Engineer: The target is a TetR/AcrR family transcriptional regulator from a Syntrophomonadaceae bacterium: MEHNKKKILNTALILFARQGFRDTSTAQIAREAGVANGTLFHYFATKDDLIDAVFLFCSINVDKYYRKNVDRTKPLKDNFMQLHKNWLAFALDQPEQYLIINQYLSSTICSKLEKQEIFSEYIERIIMPGIEQGVFRDTSVELILDISCQVLHIVILHFMDNSHLATDPEYVDQTMNFIWDSVRASPDVSQENLKPFLHH

The starting antibody Fv has a heavy chain (HC) and a light chain (LC), each numbered sequentially: VH: QVQLQQSGAELMKPGASVKISCKSTGYRIILYLPEWIKQRPGHGLEWIGEILFVVDVDNYNEKFKGKATFTADTSSNTAYMQLSSLTFEDSAVYYCARGRLFFFSPQSAYWGQGTSVTVSS VL: DIVMTQSPSSLSASLGGRVTITCKASQDVSDGLGWYQHRPGKGPRLLIHYASDLKPGIPSRFSGGGSGRDYSFNISNLEPEDIATYYCLQVWRQRTFGGGTKLEIK

Folding the sequences together gives this model.
């Protein structure tokens, strides 16, 4: 990577993570990277082009985490839990990069089709089978995707403020169960089988 | 509607260079790693490499280092492969494919139609 | 580089029959394996990804299985349009194709 291009990308990453895409100008990025505006525009014709490039740079690092300890022979719930734990591990190790990815996926720069492509493995291997098998709520793929992603994001923000809690496996599992419970189907009950969950 | 359209057949002489284009529609190539694949007549498929836009370092199969060079024009959504110092072994059909996005499904369902390169004296 | 050993290199089968093609990886590829159909004059067609997951629009008579280093691909109820060369591709590391299997129907 050329020296100036690397300086621009690293500076943009820090500023976008700290201030957000909207509140960060290319002029500020150029100034803090120590390059002329013309140099920045030589590499990145528009702000959106720069945002796309920063997203790709962050995405290179997600690959190290995303597939770790995945075992497809395990039940769907176990694969669901492992995927979300892998995202948490990425977010705690690379918090600025996670924040960039989350912001990008929520932005108008990332089309709905592009978001579906980005999550295609999760949709095809977990969400769709989970709905078909009655394991997940009987609703749209899009809603399951959006809810699980947003609950994970809240869990990630919690651990960013309380990183020492991430070393407690029982506590981590408890937070992953919040995500699971947000999308799983309710237990099947009937009048004959309905029992109070409170102790008598 | 994802589509990859490759440039037409090329008849080349030994020692020359050729540049093959792959224009994509229905997606933005900056978000995916375009790939290139070779198939000689009567032979199997051989992966040449992929473009890594962000790091300016393309990932080549070692066999093709010095032979193949990748470029792209993201404004025209077009990827290019240049083959240098052509020999008769470079006579093949060359495919482009929509590659992986780093943290999701690595297989590509979308391929170009192929570009035939024939090297003859 | 991960070497993919695909077997057999060619095979012949009857219409309505069943065939099995195998790929053995030189190291664990953790289901990072796809199966492609390649007919002359066309680009390769992805049939199966993640070792066993059938792509949308691909007939269920195609199937895949295996794990770790050992993978298989099956076509049941063979049809004339299945005449092609079939390839496995591992994507766990730097991509490598199997040697291919040329299928003929007699």
């Amino acid at each position: 990577m050329e020296h100036n291009k690397k300086k621009i990308l690293n500076t943009a990453l820090i500023l976008f993570a700290r201030q957000g895409f909207r509140d960060t100008s290319t002029a500020q990025i150029a100034r803090e990277a120590g390059v002329a505006n013309g140099t920045l525009f030589h590499y990145f014709a528009t702000k959106d082009d720069l945002i796309d490039a920063v997203f790709l740079f962050c995405s290179i690092n997600v690959d190290k985490y995303y597939r770790k300890n995945v075992d497809r022979t395990k039940p769907l719930k176990d694969n669901f839990m492992q995927l979300h734990k892998n995202w948490l591990a990425f977010a705690l190790d690379q918090p600025e990069q996670y924040l960039i990815i989350n912001q990008y996926l929520s932005s108008t720069i990332c089309s709905k089709l592009e978001k579906q492509e980005i999550f295609s493995e999760y949709i095809e291997r977990i969400i769709m089978p989970g709905i078909e098998q009655g394991v997940f709520r009987d609703t749209s793929v899009e809603l399951i995707l959006d809810i699980s992603c947003q609950v994970l994001h809240i869990v990630i923000l919690h651990f960013m403020d309380n990183s020492h809690l991430a070393t407690d496996p029982e506590y981590v599992d408890q937070t992953m169960n919040f995500i699971w419970d947000s999308v799983r189907a309710s237990p099947d009950v009937s009048q004959e089988n309905l029992k109070p969950f409170l102790h008598h | 509607q994802v589509q990859l359209q490759q440039s037409g057949a090329e008849l080349m002489k030994p020692g020359a260079s050729v540049k093959i284009s792959c224009k994509s529609t229905g997606y933005r190539i900056i978000l995916y790693l375009p790939e290139w694949i070779k198939q000689r007549p009567g032979h199997g498929l051989e992966w040449i490499g992929e473009i890594l836009f962000v790091v300016d370092v393309d990932n080549y199969n070692e066999k093709f280092k010095g032979k193949a060079t990748f470029t792209a024009d993201t404004s025209s959504n077009t990827a290019y492969m240049q083959l240098s110092s052509l020999t008769f072994e470079d006579s093949a059909v060359y495919y482009c494919a929509r590659g992986r996005l780093f943290f999701f499904s690595p297989q590509s369902a979308y391929w170009g139609q192929g570009t035939s390169v024939t090297v003859s004296s | 580089d991960i070497v993919m050993t695909q077997s057999p290199s060619s095979l012949s089968a009857s219409l309505g029959g069943r065939v099995t093609i195998t790929c053995k990886a030189s190291q664990d590829v953790s289901d990072g394996l796809g199966w492609y159909q390649h007919r002359p004059g066309k680009g390769p067609r992805l049939l199966i990804h993640y070792a066993s997951d059938l792509k949308p629009g691909i007939p269920s008579r195609f199937s895949g299985g295996g794990s770790g280093r050992d993978y298989s691909f099956n076509i049941s109820n063979l049809e004339p349009e299945d005449i092609a060369t079939y390839y496995c591709l591992q994507v766990w590391r730097q991509r490598t194709f199997g040697g291919g299997t040329k299928l003929e129907i007699k």

What is the site like?

Analyst: It is mostly helical. The target's Phe55, Leu56, Val62, Trp87 and Ile118 form a hydrophobic surface, bordered by charged residues such as Asp52, Asp63, Glu114, Glu117 and Arg125. All structures and effects here are computed, not measured in experiments.

Engineer: With the starting design as the reference, what does HC G26S do in CDR-H1?

Analyst: It is predicted to be harmful. Neither glycine nor serine holds a steady target contact, so the effect may be indirect, perhaps through the loop's backbone. Some contacts are gained elsewhere, but HC Leu31 leaves the target's Phe55, and HC Arg100 loses its salt bridge to the target's Asp63.

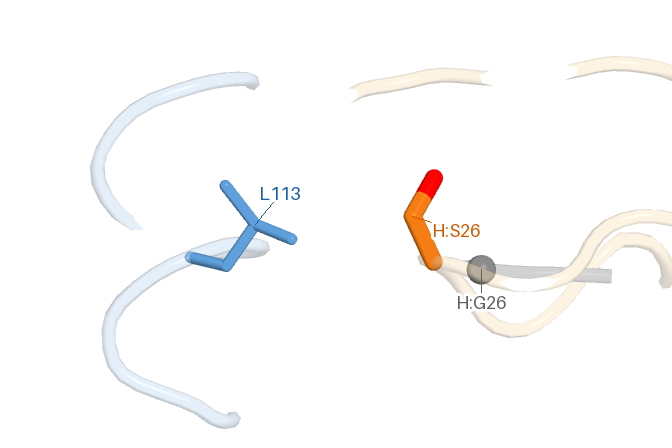
HC G26S near the target's Leu113, with the old side chain gray, the new one orange and target residues blue. In every panel, a dashed line is a polar contact in that particular model; the discussion ignores those that don't recur across predictions.

Engineer: And HC L101I, in CDR-H3?

Analyst: This is predicted to boost binding. Leucine rests against the target's Ile118, and isoleucine keeps that contact while also reaching Glu117. Branching closer to the backbone probably fits the same hydrophobic bulk more snugly. This mutant becomes the reference.

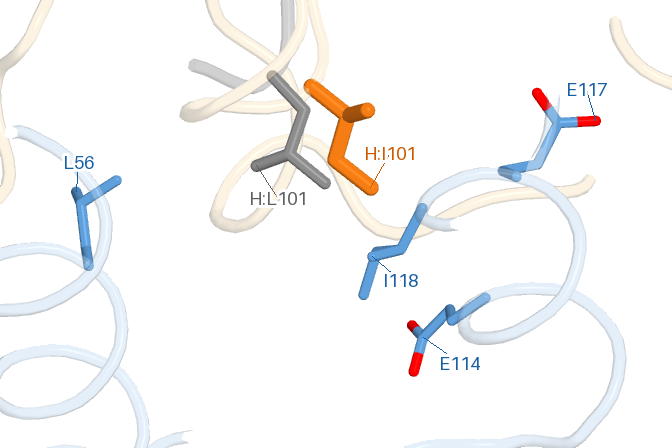
HC L101I with the target's Leu56, Glu114, Glu117 and Ile118.

Engineer: What about HC R98K, in the same loop?

Analyst: It is predicted to be harmless, with no real gain. Lysine preserves arginine's salt bridge to the target's Glu117, so either positive side chain seems to serve. The reference keeps arginine.

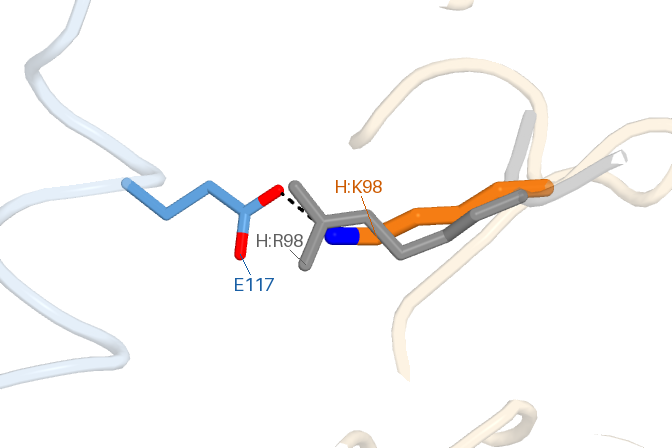
HC R98K with the target's Glu117.

Engineer: How does HC V54F fare in CDR-H2?

Analyst: Predicted binding stays about level. Valine touches the target's Ala53 and Leu56 and makes a backbone hydrogen bond to Lys5. Phenylalanine instead lies against Lys5, apparently an even trade, and valine stays.

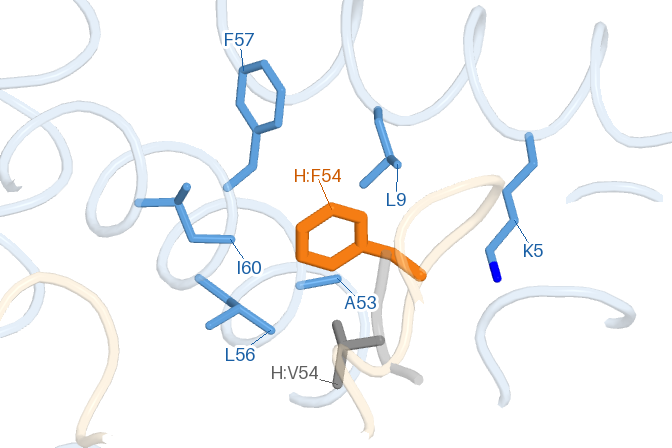
HC V54F with the target's Lys5, Ala53, Leu56 and Phe57.

Engineer: What happens with HC R28I, in CDR-H1?

Analyst: It is predicted to diminish binding sharply. Arginine forms salt bridges with the target's Asp52 and Glu114 and a hydrogen bond to the backbone of Ile109. Isoleucine's side chain can do none of that, and the mutant cannot be placed reliably on the target. That suggests this residue anchors the complex.

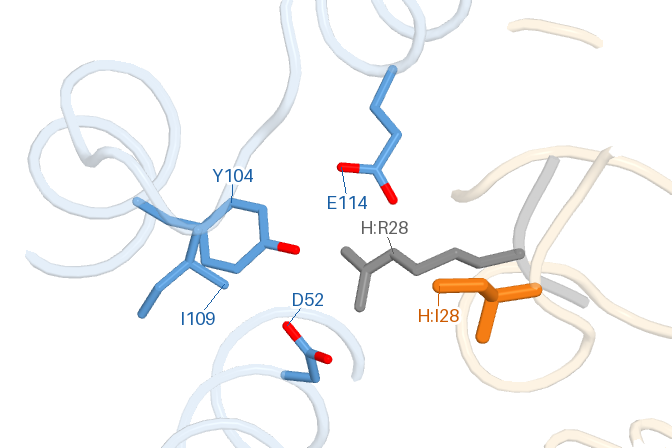
HC R28I with the target's Asp52, Tyr104, Ile109 and Glu114.

Engineer: And HC F103Q, in CDR-H3?

Analyst: The mutation is predicted to be harmful. The ring nestles among the target's Val62, Trp87 and Ile118, whereas glutamine makes only a backbone hydrogen bond to Arg67. HC Phe102 picks up the target's Val62, but HC Phe104 loses Ile118. A polar amide is probably a poor match for this greasy patch.

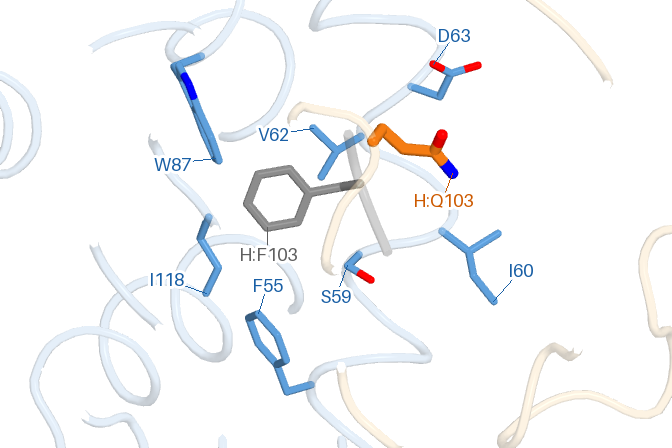
HC F103Q with the target's Val62, Trp87 and Ile118.

Engineer: What does HC R28K do?

Analyst: It is predicted to be harmless, though not adopted. Lysine keeps the salt bridge to the target's Asp52 while giving up Glu114 and Ile109. Set beside isoleucine, this suggests that a positive charge reaching Asp52 matters more than arginine's additional contacts.

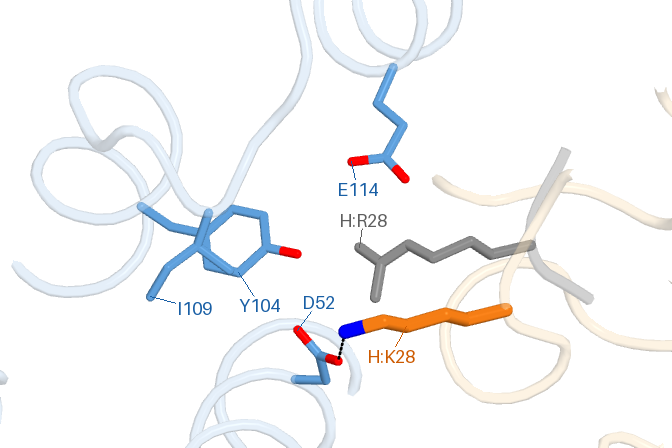
HC R28K with the target's Asp52, Ile109 and Glu114.

Engineer: How about HC F102A, in CDR-H3?

Analyst: That is predicted to boost binding greatly. Phenylalanine contacts the target's Phe55, Leu56 and Ser59, while alanine sits against Phe55 and Ile118. HC Leu31, Tyr32 and Leu52 now reach the target's Ile118, Glu114 and Ile60, respectively, although HC Arg28 lets go of the target's Ile109 and HC Phe104 of Ile118. The ring may have been propping the surfaces apart. This mutant, which retains HC Ile101, is the new reference.

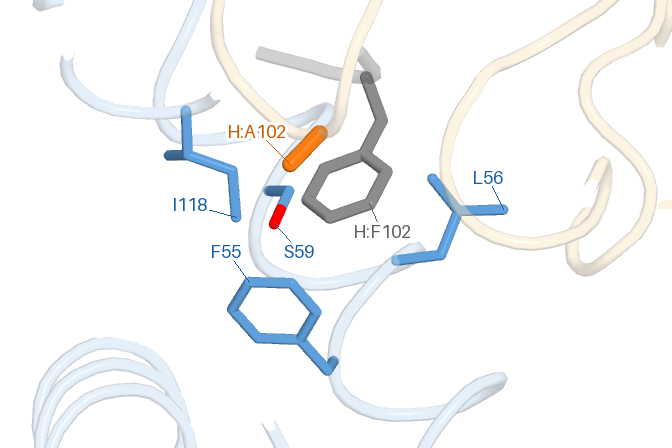
HC F102A with the target's Phe55, Leu56, Ser59 and Ile118.

Engineer: What does HC F103Q do in this background?

Analyst: Here it is predicted to be very harmful. Phenylalanine now engages the target's Ser59, Val62, Trp87, Ile118 and Phe119, while glutamine only grazes Asp63. The contacts just gained by HC Leu31, Tyr32 and Leu52 also disappear, so the closer fit seems to depend on this ring.

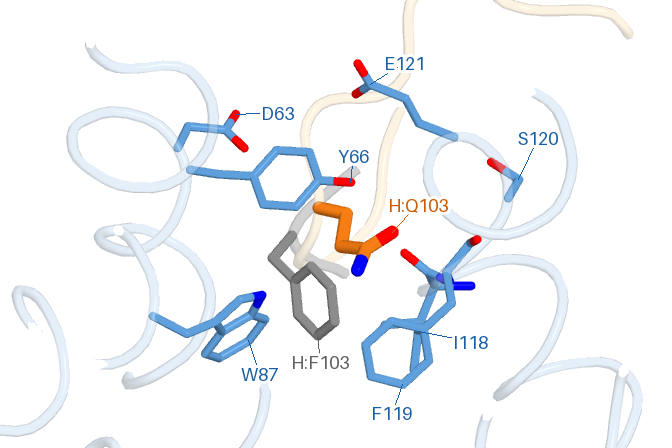
HC F103Q with the target's Asp63, Trp87, Ile118 and Phe119.

Engineer: And HC V54L, in CDR-H2?

Analyst: It is predicted to diminish binding. Valine touches the target's Ala53, Leu56 and Phe57, and leucine misses Phe57. Neighboring contacts shuffle too, with HC Leu31 exchanging the target's Ile118 for Leu56 and HC Tyr32 leaving Glu114. Size alone is an unlikely explanation, since phenylalanine is tolerated in the earlier background. The wider shift may be the cost.

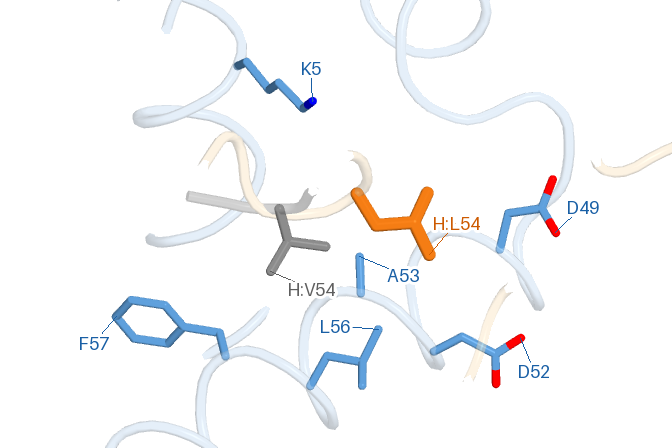
HC V54L with the target's Ala53, Leu56 and Phe57.

Engineer: What about LC S52Q, in CDR-L2?

Analyst: The predicted effect is neutral. In this background, neither serine nor glutamine contacts the target consistently, which probably explains the tolerance. HC Val55 slips off the target's Phe57 without evident cost, and the reference is unchanged.

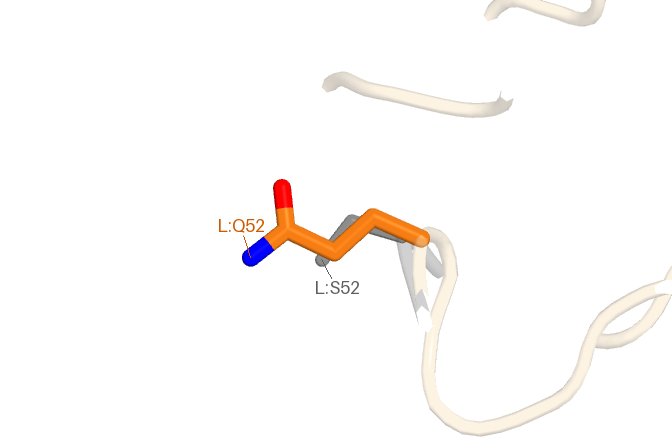
LC S52Q, with no target residue close enough to be drawn.

Engineer: How does HC F104P fare in CDR-H3?

Analyst: It is predicted to be severely harmful. Phenylalanine lies against the target's Glu121, and proline adds Tyr66 and Arg67 to that, so local contacts do not explain the drop. Proline constrains the backbone and may reshape the loop, shifting the whole fit. Despite some new contacts elsewhere, HC Leu31 loses the target's Phe55 and Ile118, and HC Arg28 its hydrogen bond to the target's Tyr104.

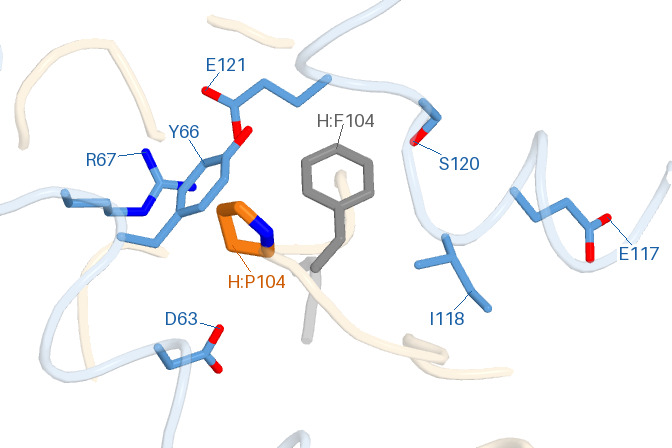
HC F104P with the target's Tyr66, Arg67 and Glu121.

Engineer: And HC F103H?

Analyst: This mutant is predicted to diminish binding. Histidine touches the target's Ser59 and Ile60 but lacks phenylalanine's contacts with Val62, Trp87, Ile118 and Phe119. The penalty is smaller than glutamine's in the same background, yet a ring alone seems insufficient: the patch appears to prefer a nonpolar one.

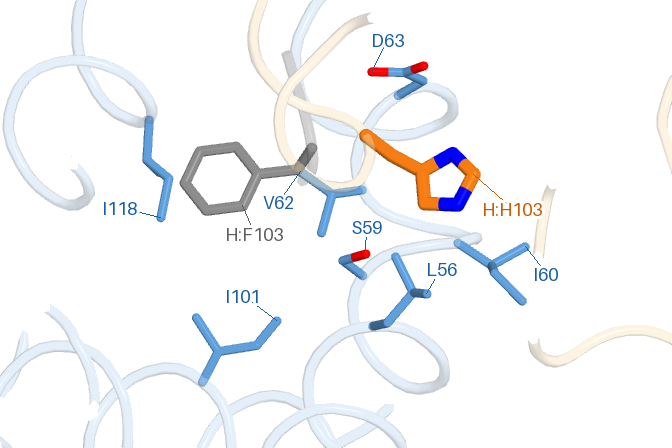
HC F103H with the target's Ser59, Ile60, Val62 and Ile118.

Engineer: What does HC I30Q do in CDR-H1?

Analyst: It is predicted to be harmless but no improvement. Both side chains merely brush the target's Asp52 and Leu56, so polarity seems to matter little here. Small gains and losses elsewhere apparently balance out.

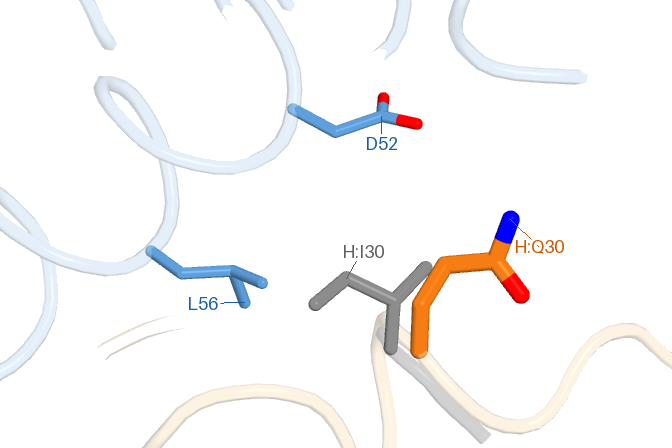
HC I30Q with the target's Asp52 and Leu56.

Engineer: Which design comes out best overall?

Analyst: The one carrying HC L101I and F102A, which has a confidently modelled interface and is predicted to bind far better than the start: VH: QVQLQQSGAELMKPGASVKISCKSTGYRIILYLPEWIKQRPGHGLEWIGEILFVVDVDNYNEKFKGKATFTADTSSNTAYMQLSSLTFEDSAVYYCARGRIAFFSPQSAYWGQGTSVTVSS VL: DIVMTQSPSSLSASLGGRVTITCKASQDVSDGLGWYQHRPGKGPRLLIHYASDLKPGIPSRFSGGGSGRDYSFNISNLEPEDIATYYCLQVWRQRTFGGGTKLEIK

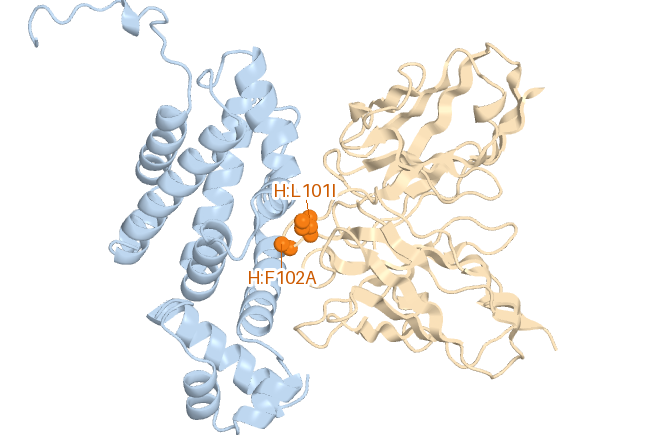
The final complex, with the target pale blue, the binder pale orange and the side chains that differ from the start as orange spheres.

Engineer: So what does this target want from a binder?

Analyst: The predictions favor a closely fitted hydrophobic center with charged partners around it. HC Phe103 supplies a nonpolar ring for the target's Val62, Trp87, Ile118 and Phe119. Beside it, HC 102 does better as a small alanine, and HC 101 as isoleucine. HC Val54 suits the target's Ala53, Leu56 and Phe57.

At the rim, they favor a positive charge at HC 28 for the target's Asp52, and accept arginine or lysine at HC 98 for the target's Glu117. HC Arg100 and LC Asp31 form salt bridges with the target's Asp63 and Arg125, respectively, but neither is tested by mutation. HC 30 and LC 52 tolerate glutamine.

The predictions argue against a hydrophobic replacement for HC Arg28, polar residues at HC 103, a bulky ring at HC 102, proline at HC 104, leucine at HC 54 and serine at HC 26.